Substitutions in a minibinder against cystathionine gamma-synthase

The target is cystathionine gamma-synthase from Pseudomonadota.

Target sequence: MKISVVSKQPPGGRCKLYMRFADAAAEVVGGRAELLYPVPRFPRPEEPLPPPPALLVDGKPVEPADGVILSPEEVCAAISAAGYDDDAAALLEILEAEQERMMEEWGGE

Starting binder sequence: QKLSKRLRRFAFKIRVLLADYVPTLASIEAIMDTLGASPEERERAMRIAAELMAEWYRRNYGQ

A model of the two together, with the target as the first chain:
């Protein structure tokens, strides 16, 4: 399983959050996290990237319910839909912890 | 003034967006809807968003 983040350079706030989600999820599921930049020197027409910020599970974009920022629940659900059939509750807990950690770093309480 | 867990998550999401751009009212409302904010929490969330956006404007356009 491959979890990709499409990012600007430099990454914005959502891209930073999504990279934390991707890194943590890939470790849990035994997959691969990658970072993609949508401004290549030679774009390939068969693989158009969605506009940043985006998170992809095996190349499929995950859509946030609020239209703005993915939640740990939405990322976990997309990974389960992609065929991860192990402990989804443990995955969700790990993704929630990554968000909580960033919340503490970015604003405190 | 202790913030609830829901309001702390709201404030975080606004800070994350402000790293890129000033969120629209529609985006702010969608975040509150998805978080399940009560009418009282929505009123407080709007004040939090206004304070964070005011700080952003001072940092970027203040003299």
């Amino acid at each position: 399983m491959k979890i990709s983040v499409v990012s600007k350079q430099p990454p914005g706030g959502r891209c930073k959050l999504y990279m934390r989600f991707a890194d943590a999820a890939a470790e849990v599921v035994g997959g691969r996290a990658e970072l993609l930049y949508p401004v290549p020197r030679f774009p390939r027409p068969e693989e158009p990237l969605p506009p940043p910020p985006a998170l992809l599970v095996d190349g499929k974009p995950v859509e946030p319910a609020d239209g703005v920022i993915l939640s740990p629940e939405e990322v976990c659900a997309a990974i389960s839909a992609a065929g991860y059939d192990d402990d989804a509750a443990a995955l969700l807990e790990i993704l929630e912890a990554e968000q909580e950690r960033m919340m503490e770093e970015w604003g405190g309480e | 003034q202790k913030l609830s867990k829901r309001l702390r998550r709201f404030a975080f999401k606004i800070r994350v967006l402000l790293a890129d751009y000033v969120p629209t009212l529609a985006s702010i409302e969608a975040i509150m809807d998805t978080l399940g904010a009560s009418p009282e929490e929505r009123e407080r969330a709007m004040r939090i968003a206004a304070e964070l956006m005011a700080e952003w404007y001072r940092r970027n356009y203040g003299q």

All structures and outcomes described here are computed predictions, not measurements, and may not reflect real binding.

In trial 1, the binder is modified by Lys13 to Ser, Val16 to Ala, Thr34 to Ala and Arg44 to Glu, and its predicted affinity falls. The starting design remains the current lead. In its first helix, Lys13 forms a salt bridge with target Asp66, and Val16 rests against target Gly13, Arg14, Ile69 and Trp106. Thr34, in the second helix, also meets target Asp66, while Arg44, in the third, has no steady contact. Shorter side chains may leave gaps, but the variant has no reliable pose to show this.

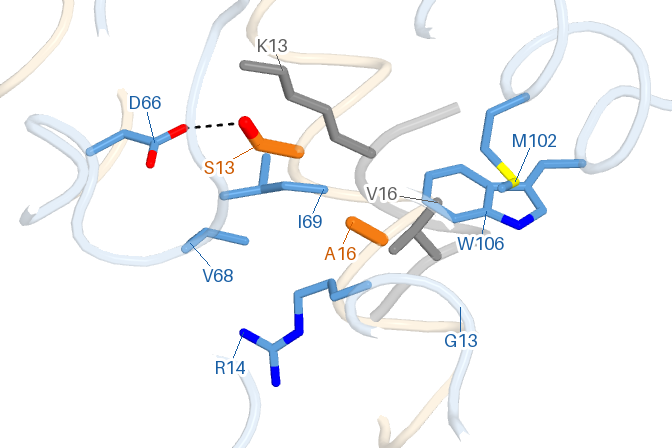
Binder Val16 to Ala and Lys13 to Ser near target Asp66, Ile69 and Trp106, with old side chains gray, new ones orange and target residues blue. Each close-up shows one of several predicted models, with close polar atoms joined by dashes; the text follows the consensus of the predictions, so the two can differ.

Versus the current lead, Lys13 to Arg with Val16 to Leu is predicted to bind about equally well in trial 2, and is not kept. Arg13 gives up the salt bridge but hydrogen bonds to target Gln99 and the backbone of target Leu70. Leu16 trades target Arg14 for target Leu17, and binder Asp20 loses touch with target Gly12. Gains and losses may cancel.

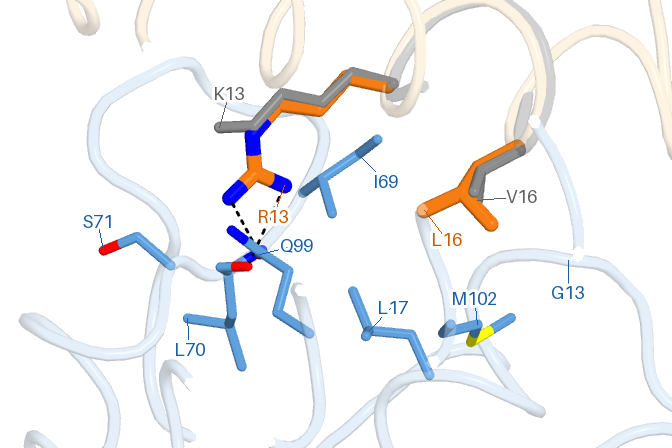
Binder Val16 to Leu and Lys13 to Arg near target Leu17, Ile69, Leu70 and Gln99.

For trial 3's binder, carrying Arg8 to Lys, Phe12 to Val, Asp20 to Ile and Ala30 to Thr, predicted association is strongly disfavored, with no dependable pose. In the current lead, Phe12 of the first helix nestles among target Leu17, Gln99, Met102, Met103 and Trp106, a largely nonpolar pocket that valine probably cannot fill. However, Arg8 and Asp20 also form salt bridges, with target Glu100 and Arg14 respectively, and Ala30 adjoins target Asp66, so the cause is unresolved.

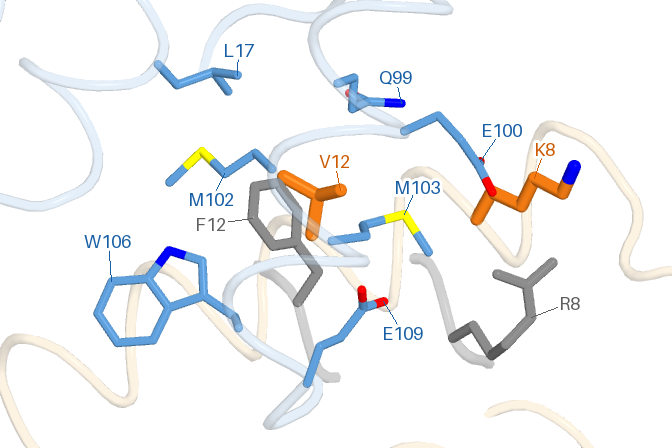
Binder Phe12 to Val and Arg8 to Lys near target Glu100, Met103 and Trp106.

Computed for Lys13 to Ser with Thr34 to Asn, in trial 4: essentially unaltered binding. Neither is kept. Ser13 loses the salt bridge and only grazes target Ile69, Asn34 maintains contact with target Asp66, and binder Arg8 leaves target Glu109. The salt bridge thus seems dispensable, although the asparagine could be masking a cost.

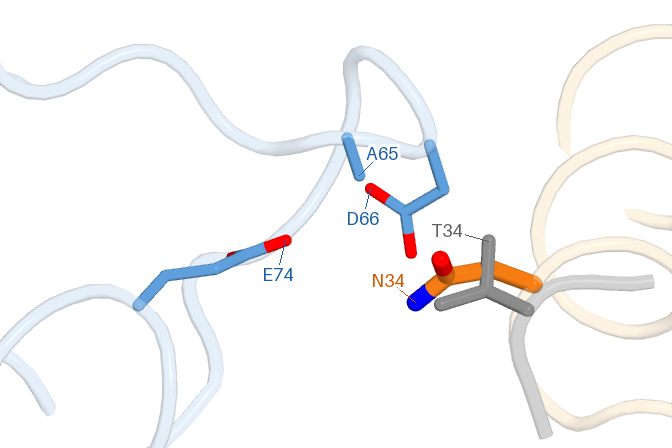
Binder Thr34 to Asn near target Ala65, Asp66 and Glu74.

In trial 5, predicted engagement of the target by the variant with Phe12 to Met and Leu17 to Glu wanes sharply, and its placement is uncertain. Binder Leu17, in the first helix, ordinarily lies against target Arg14, Val68 and Ile69. A charge beside the valine and isoleucine could be costly, as could exchanging a flat ring for flexible methionine.

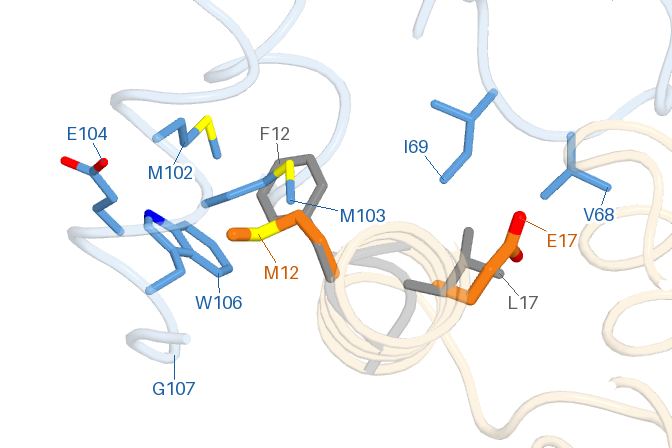
Binder Phe12 to Met and Leu17 to Glu, laid onto the earlier design's pose, near target Val68, Ile69, Met103 and Trp106.

Trial 6 compares Arg8 to Lys, Phe12 to Leu, Leu17 to Arg and Tyr21 to Ala with the current lead. Predicted binding is much worse, and no convincing pose emerges. The variant again removes the ring at binder position 12 and puts a charge at 17. It also strips the loop residue Tyr21 of the ring that meets target Arg14. Any of these could contribute.

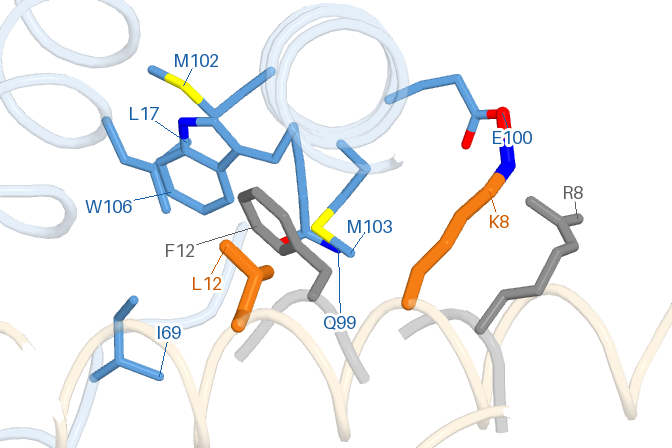
Binder Phe12 to Leu and Arg8 to Lys near target Leu17, Glu100, Met103 and Trp106.

With Arg9 to Tyr and Ser27 to Asn in trial 7, predicted affinity holds steady, and the current lead stays. In the first helix, Tyr9 keeps the arginine's contact with target Met103 and adds a hydrogen bond to target Glu100. In the second, Asn27 settles against target Val68, which the serine only brushes. Binder Arg8 loses target Glu109. Added contacts evidently need not improve the prediction.

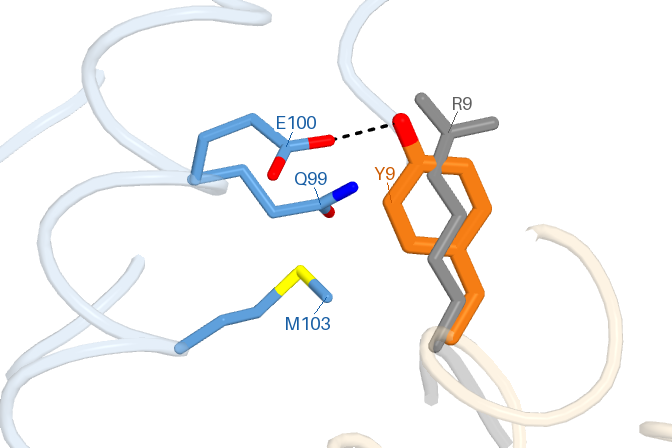
Binder Arg9 to Tyr near target Gln99, Glu100 and Met103.

In trial 8, the combination of Phe12 to Glu, Leu17 to Met, Ala26 to Glu and Ser27 to Glu is expected to bind far worse than the current lead. Ala26 and Ser27 have little or no contact to lose. The likeliest culprit is Glu12, since burying a carboxylate among the target's methionines and tryptophan would be expensive, but there is no trustworthy pose to confirm it.

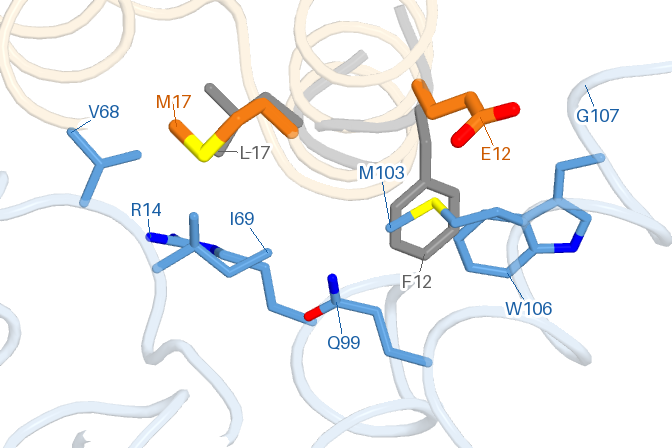
Binder Phe12 to Glu and Leu17 to Met near target Val68, Ile69, Met103 and Trp106.

For the binder carrying Leu3 to Met and Lys13 to Tyr in trial 9, predicted association is favored, and this variant becomes the current lead. Tyr13 forgoes the salt bridge to target Asp66, lies against target Ile69 and Gln99, and hydrogen bonds to the latter. Binder Leu17 meanwhile loses target Ile69. Position 3, in a loop, has no steady contact before or after, so the tyrosine, which pairs a broad ring with a polar tip, is the more plausible source of the gain.

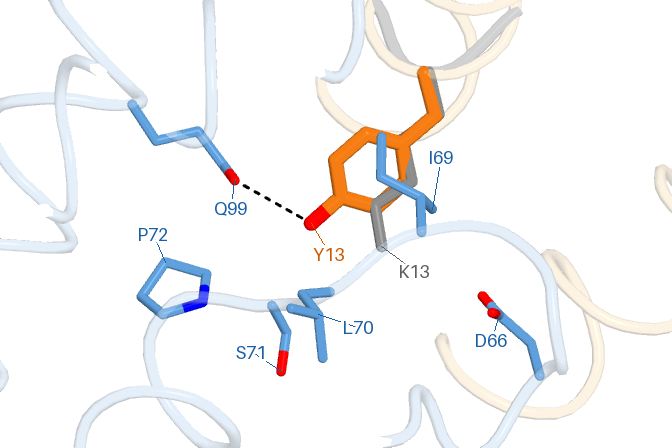
Binder Lys13 to Tyr near target Asp66, Ile69 and Gln99.

Computed for Tyr13 to Lys with Val16 to Trp, in trial 10: much weaker binding. The variant cannot be placed reliably. The reversion removes the tyrosine's contacts, but lysine serves in the starting design, so suspicion falls mainly on Trp16. Its large ring may not fit between target Gly13, Arg14, Ile69 and Trp106.

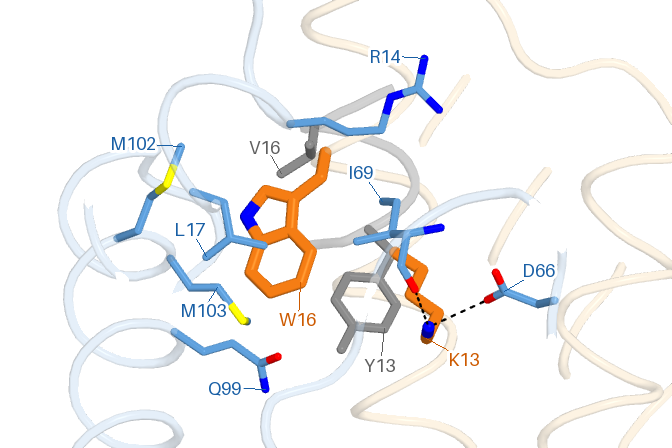
Binder Val16 to Trp and Tyr13 to Lys near target Arg14, Leu17, Ile69 and Gln99.

In trial 11, modelled engagement by the Ile31 to Tyr variant drops steeply, leaving no credible pose. Ile31 extends from the second helix onto target Val68. This lone substitution accounts for the loss, perhaps because a long ring with a hydroxyl crowds a compact nonpolar contact or disturbs the packing of the binder's own helices.

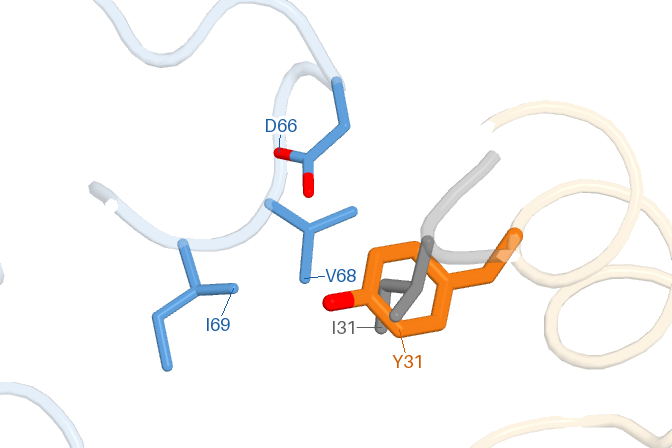
Binder Ile31 to Tyr near target Asp66, Val68 and Ile69.

Trial 12 sets Thr34 to Asn alone against the current lead. Predicted binding is better, and the substitution is carried forward. Thr34 now only skims target Ala65 and Asp66, whereas Asn34 rests against the aspartate, and binder Arg8 regains its salt bridge with target Glu100. The amide's longer reach may suit this polar loop. In trial 4 the same substitution, paired with Ser13, brings no net predicted gain, so context appears to matter.

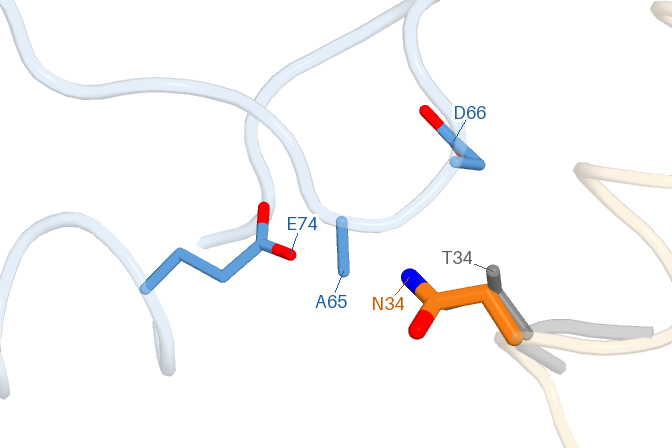
Binder Thr34 to Asn beside target Ala65, Asp66 and Glu74.

Trial 13 modifies the binder through Phe12 to Leu alone, and predicted affinity falls. Leu12 still meets target Gln99, Met102 and Met103 but no longer reaches target Leu17 or Trp106. New contacts, from binder Arg9 to target Glu96 and binder Ile31 to target Ile69, do not compensate. Nonpolar character seems insufficient without the ring's size and shape, and Phe12 stays.

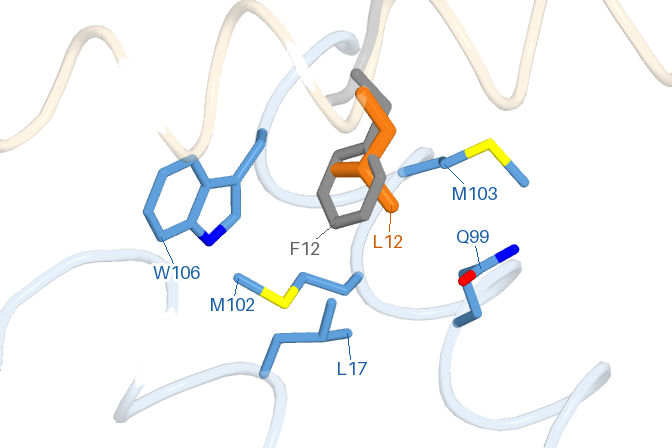
Binder Phe12 to Leu near target Leu17, Met102, Met103 and Trp106.

In trial 14, the set of Thr24 to Ser, Ser27 to Glu, Ala30 to Ser and Glu51 to Arg is predicted to bind better than the current lead, and all are kept. In the second helix, Ser30 retains the alanine's contact with target Asp66 and adds a hydrogen bond to its backbone, while the longer Glu27 reaches target Val68 more fully. Positions 24, in a loop, and 51, in the third helix, make no steady contact. A closer fit to the target loop may explain the gain, but no substitution is isolated.

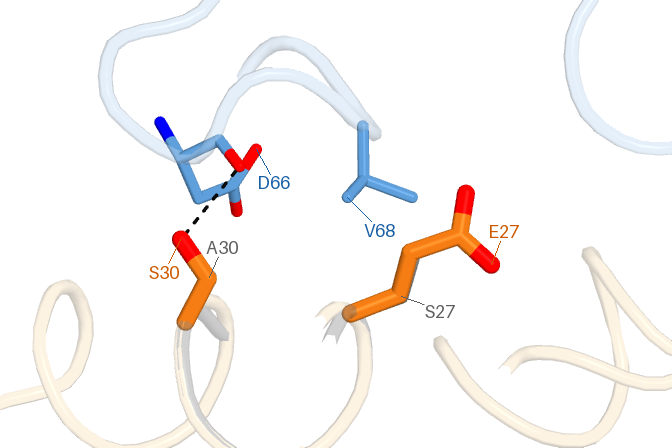
Binder Ala30 to Ser and Ser27 to Glu near target Asp66 and Val68.

For the binder carrying Lys5 to Arg in trial 15, predicted association is on par with the current lead, which is retained. Neither side chain holds a steady target contact from this first-helix position, and the positive charge is preserved.

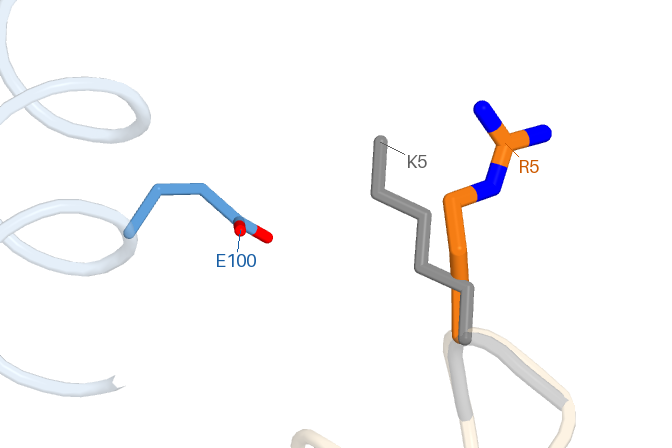
Binder Lys5 to Arg, drawn with target Glu100.

Computed for Lys5 to Arg, Phe12 to Trp, Tyr21 to Leu and Glu55 to Pro, in trial 16: far weaker binding. No reliable pose results, and the variant is dropped. Arg5 is neutral alone, and Tyr21 now only grazes target Arg14 and Val68. Trp12 may overfill the pocket, or Pro55 may disrupt the third helix, where the glutamate makes no steady target contact.

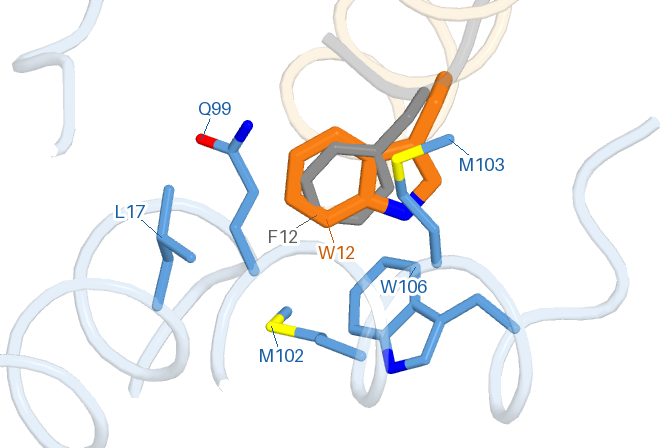
Binder Phe12 to Trp near target Leu17, Met102, Met103 and Trp106.

The best design overall comes from trial 14 and is predicted to bind far better than the start, with a confidently modelled interface. It carries Leu3 to Met, Lys13 to Tyr, Thr24 to Ser, Ser27 to Glu, Ala30 to Ser, Thr34 to Asn and Glu51 to Arg.

Final binder sequence: QKMSKRLRRFAFYIRVLLADYVPSLAEIESIMDNLGASPEERERAMRIAARLMAEWYRRNYGQ

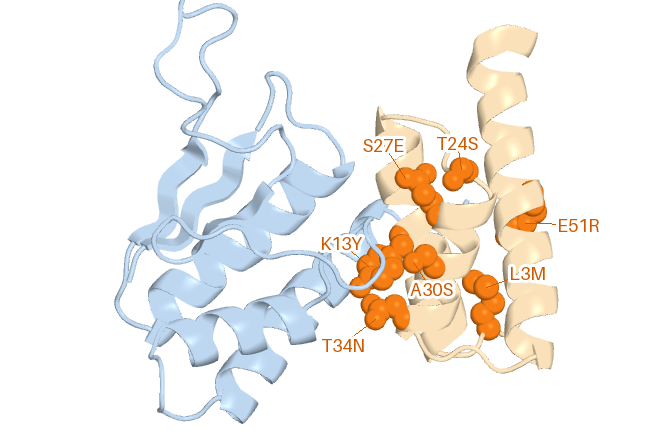
The whole final complex, with the target pale blue, the binder pale orange and side chains that differ from the start as orange spheres.

Against this target, the predictions favor a first helix with phenylalanine at binder position 12, filling the pocket around target Met102, Met103 and Trp106. They favor tyrosine at 13 against target Ile69 and Gln99, and medium aliphatic side chains at 16 and 17. At the edges of the final interface, binder Arg9 pairs with target Glu73, and binder Asp20 with target Lys8. On the second helix, they favor isoleucine at 31 against target Val68 and small polar residues, Ser30 and Asn34, beside target Asp66. The clearest substitutions to avoid are leucine at 12 and tyrosine at 31. Other replacements at 12, alanine or tryptophan at 16, and charges at 17 also look unfavorable, though they appear only in combinations.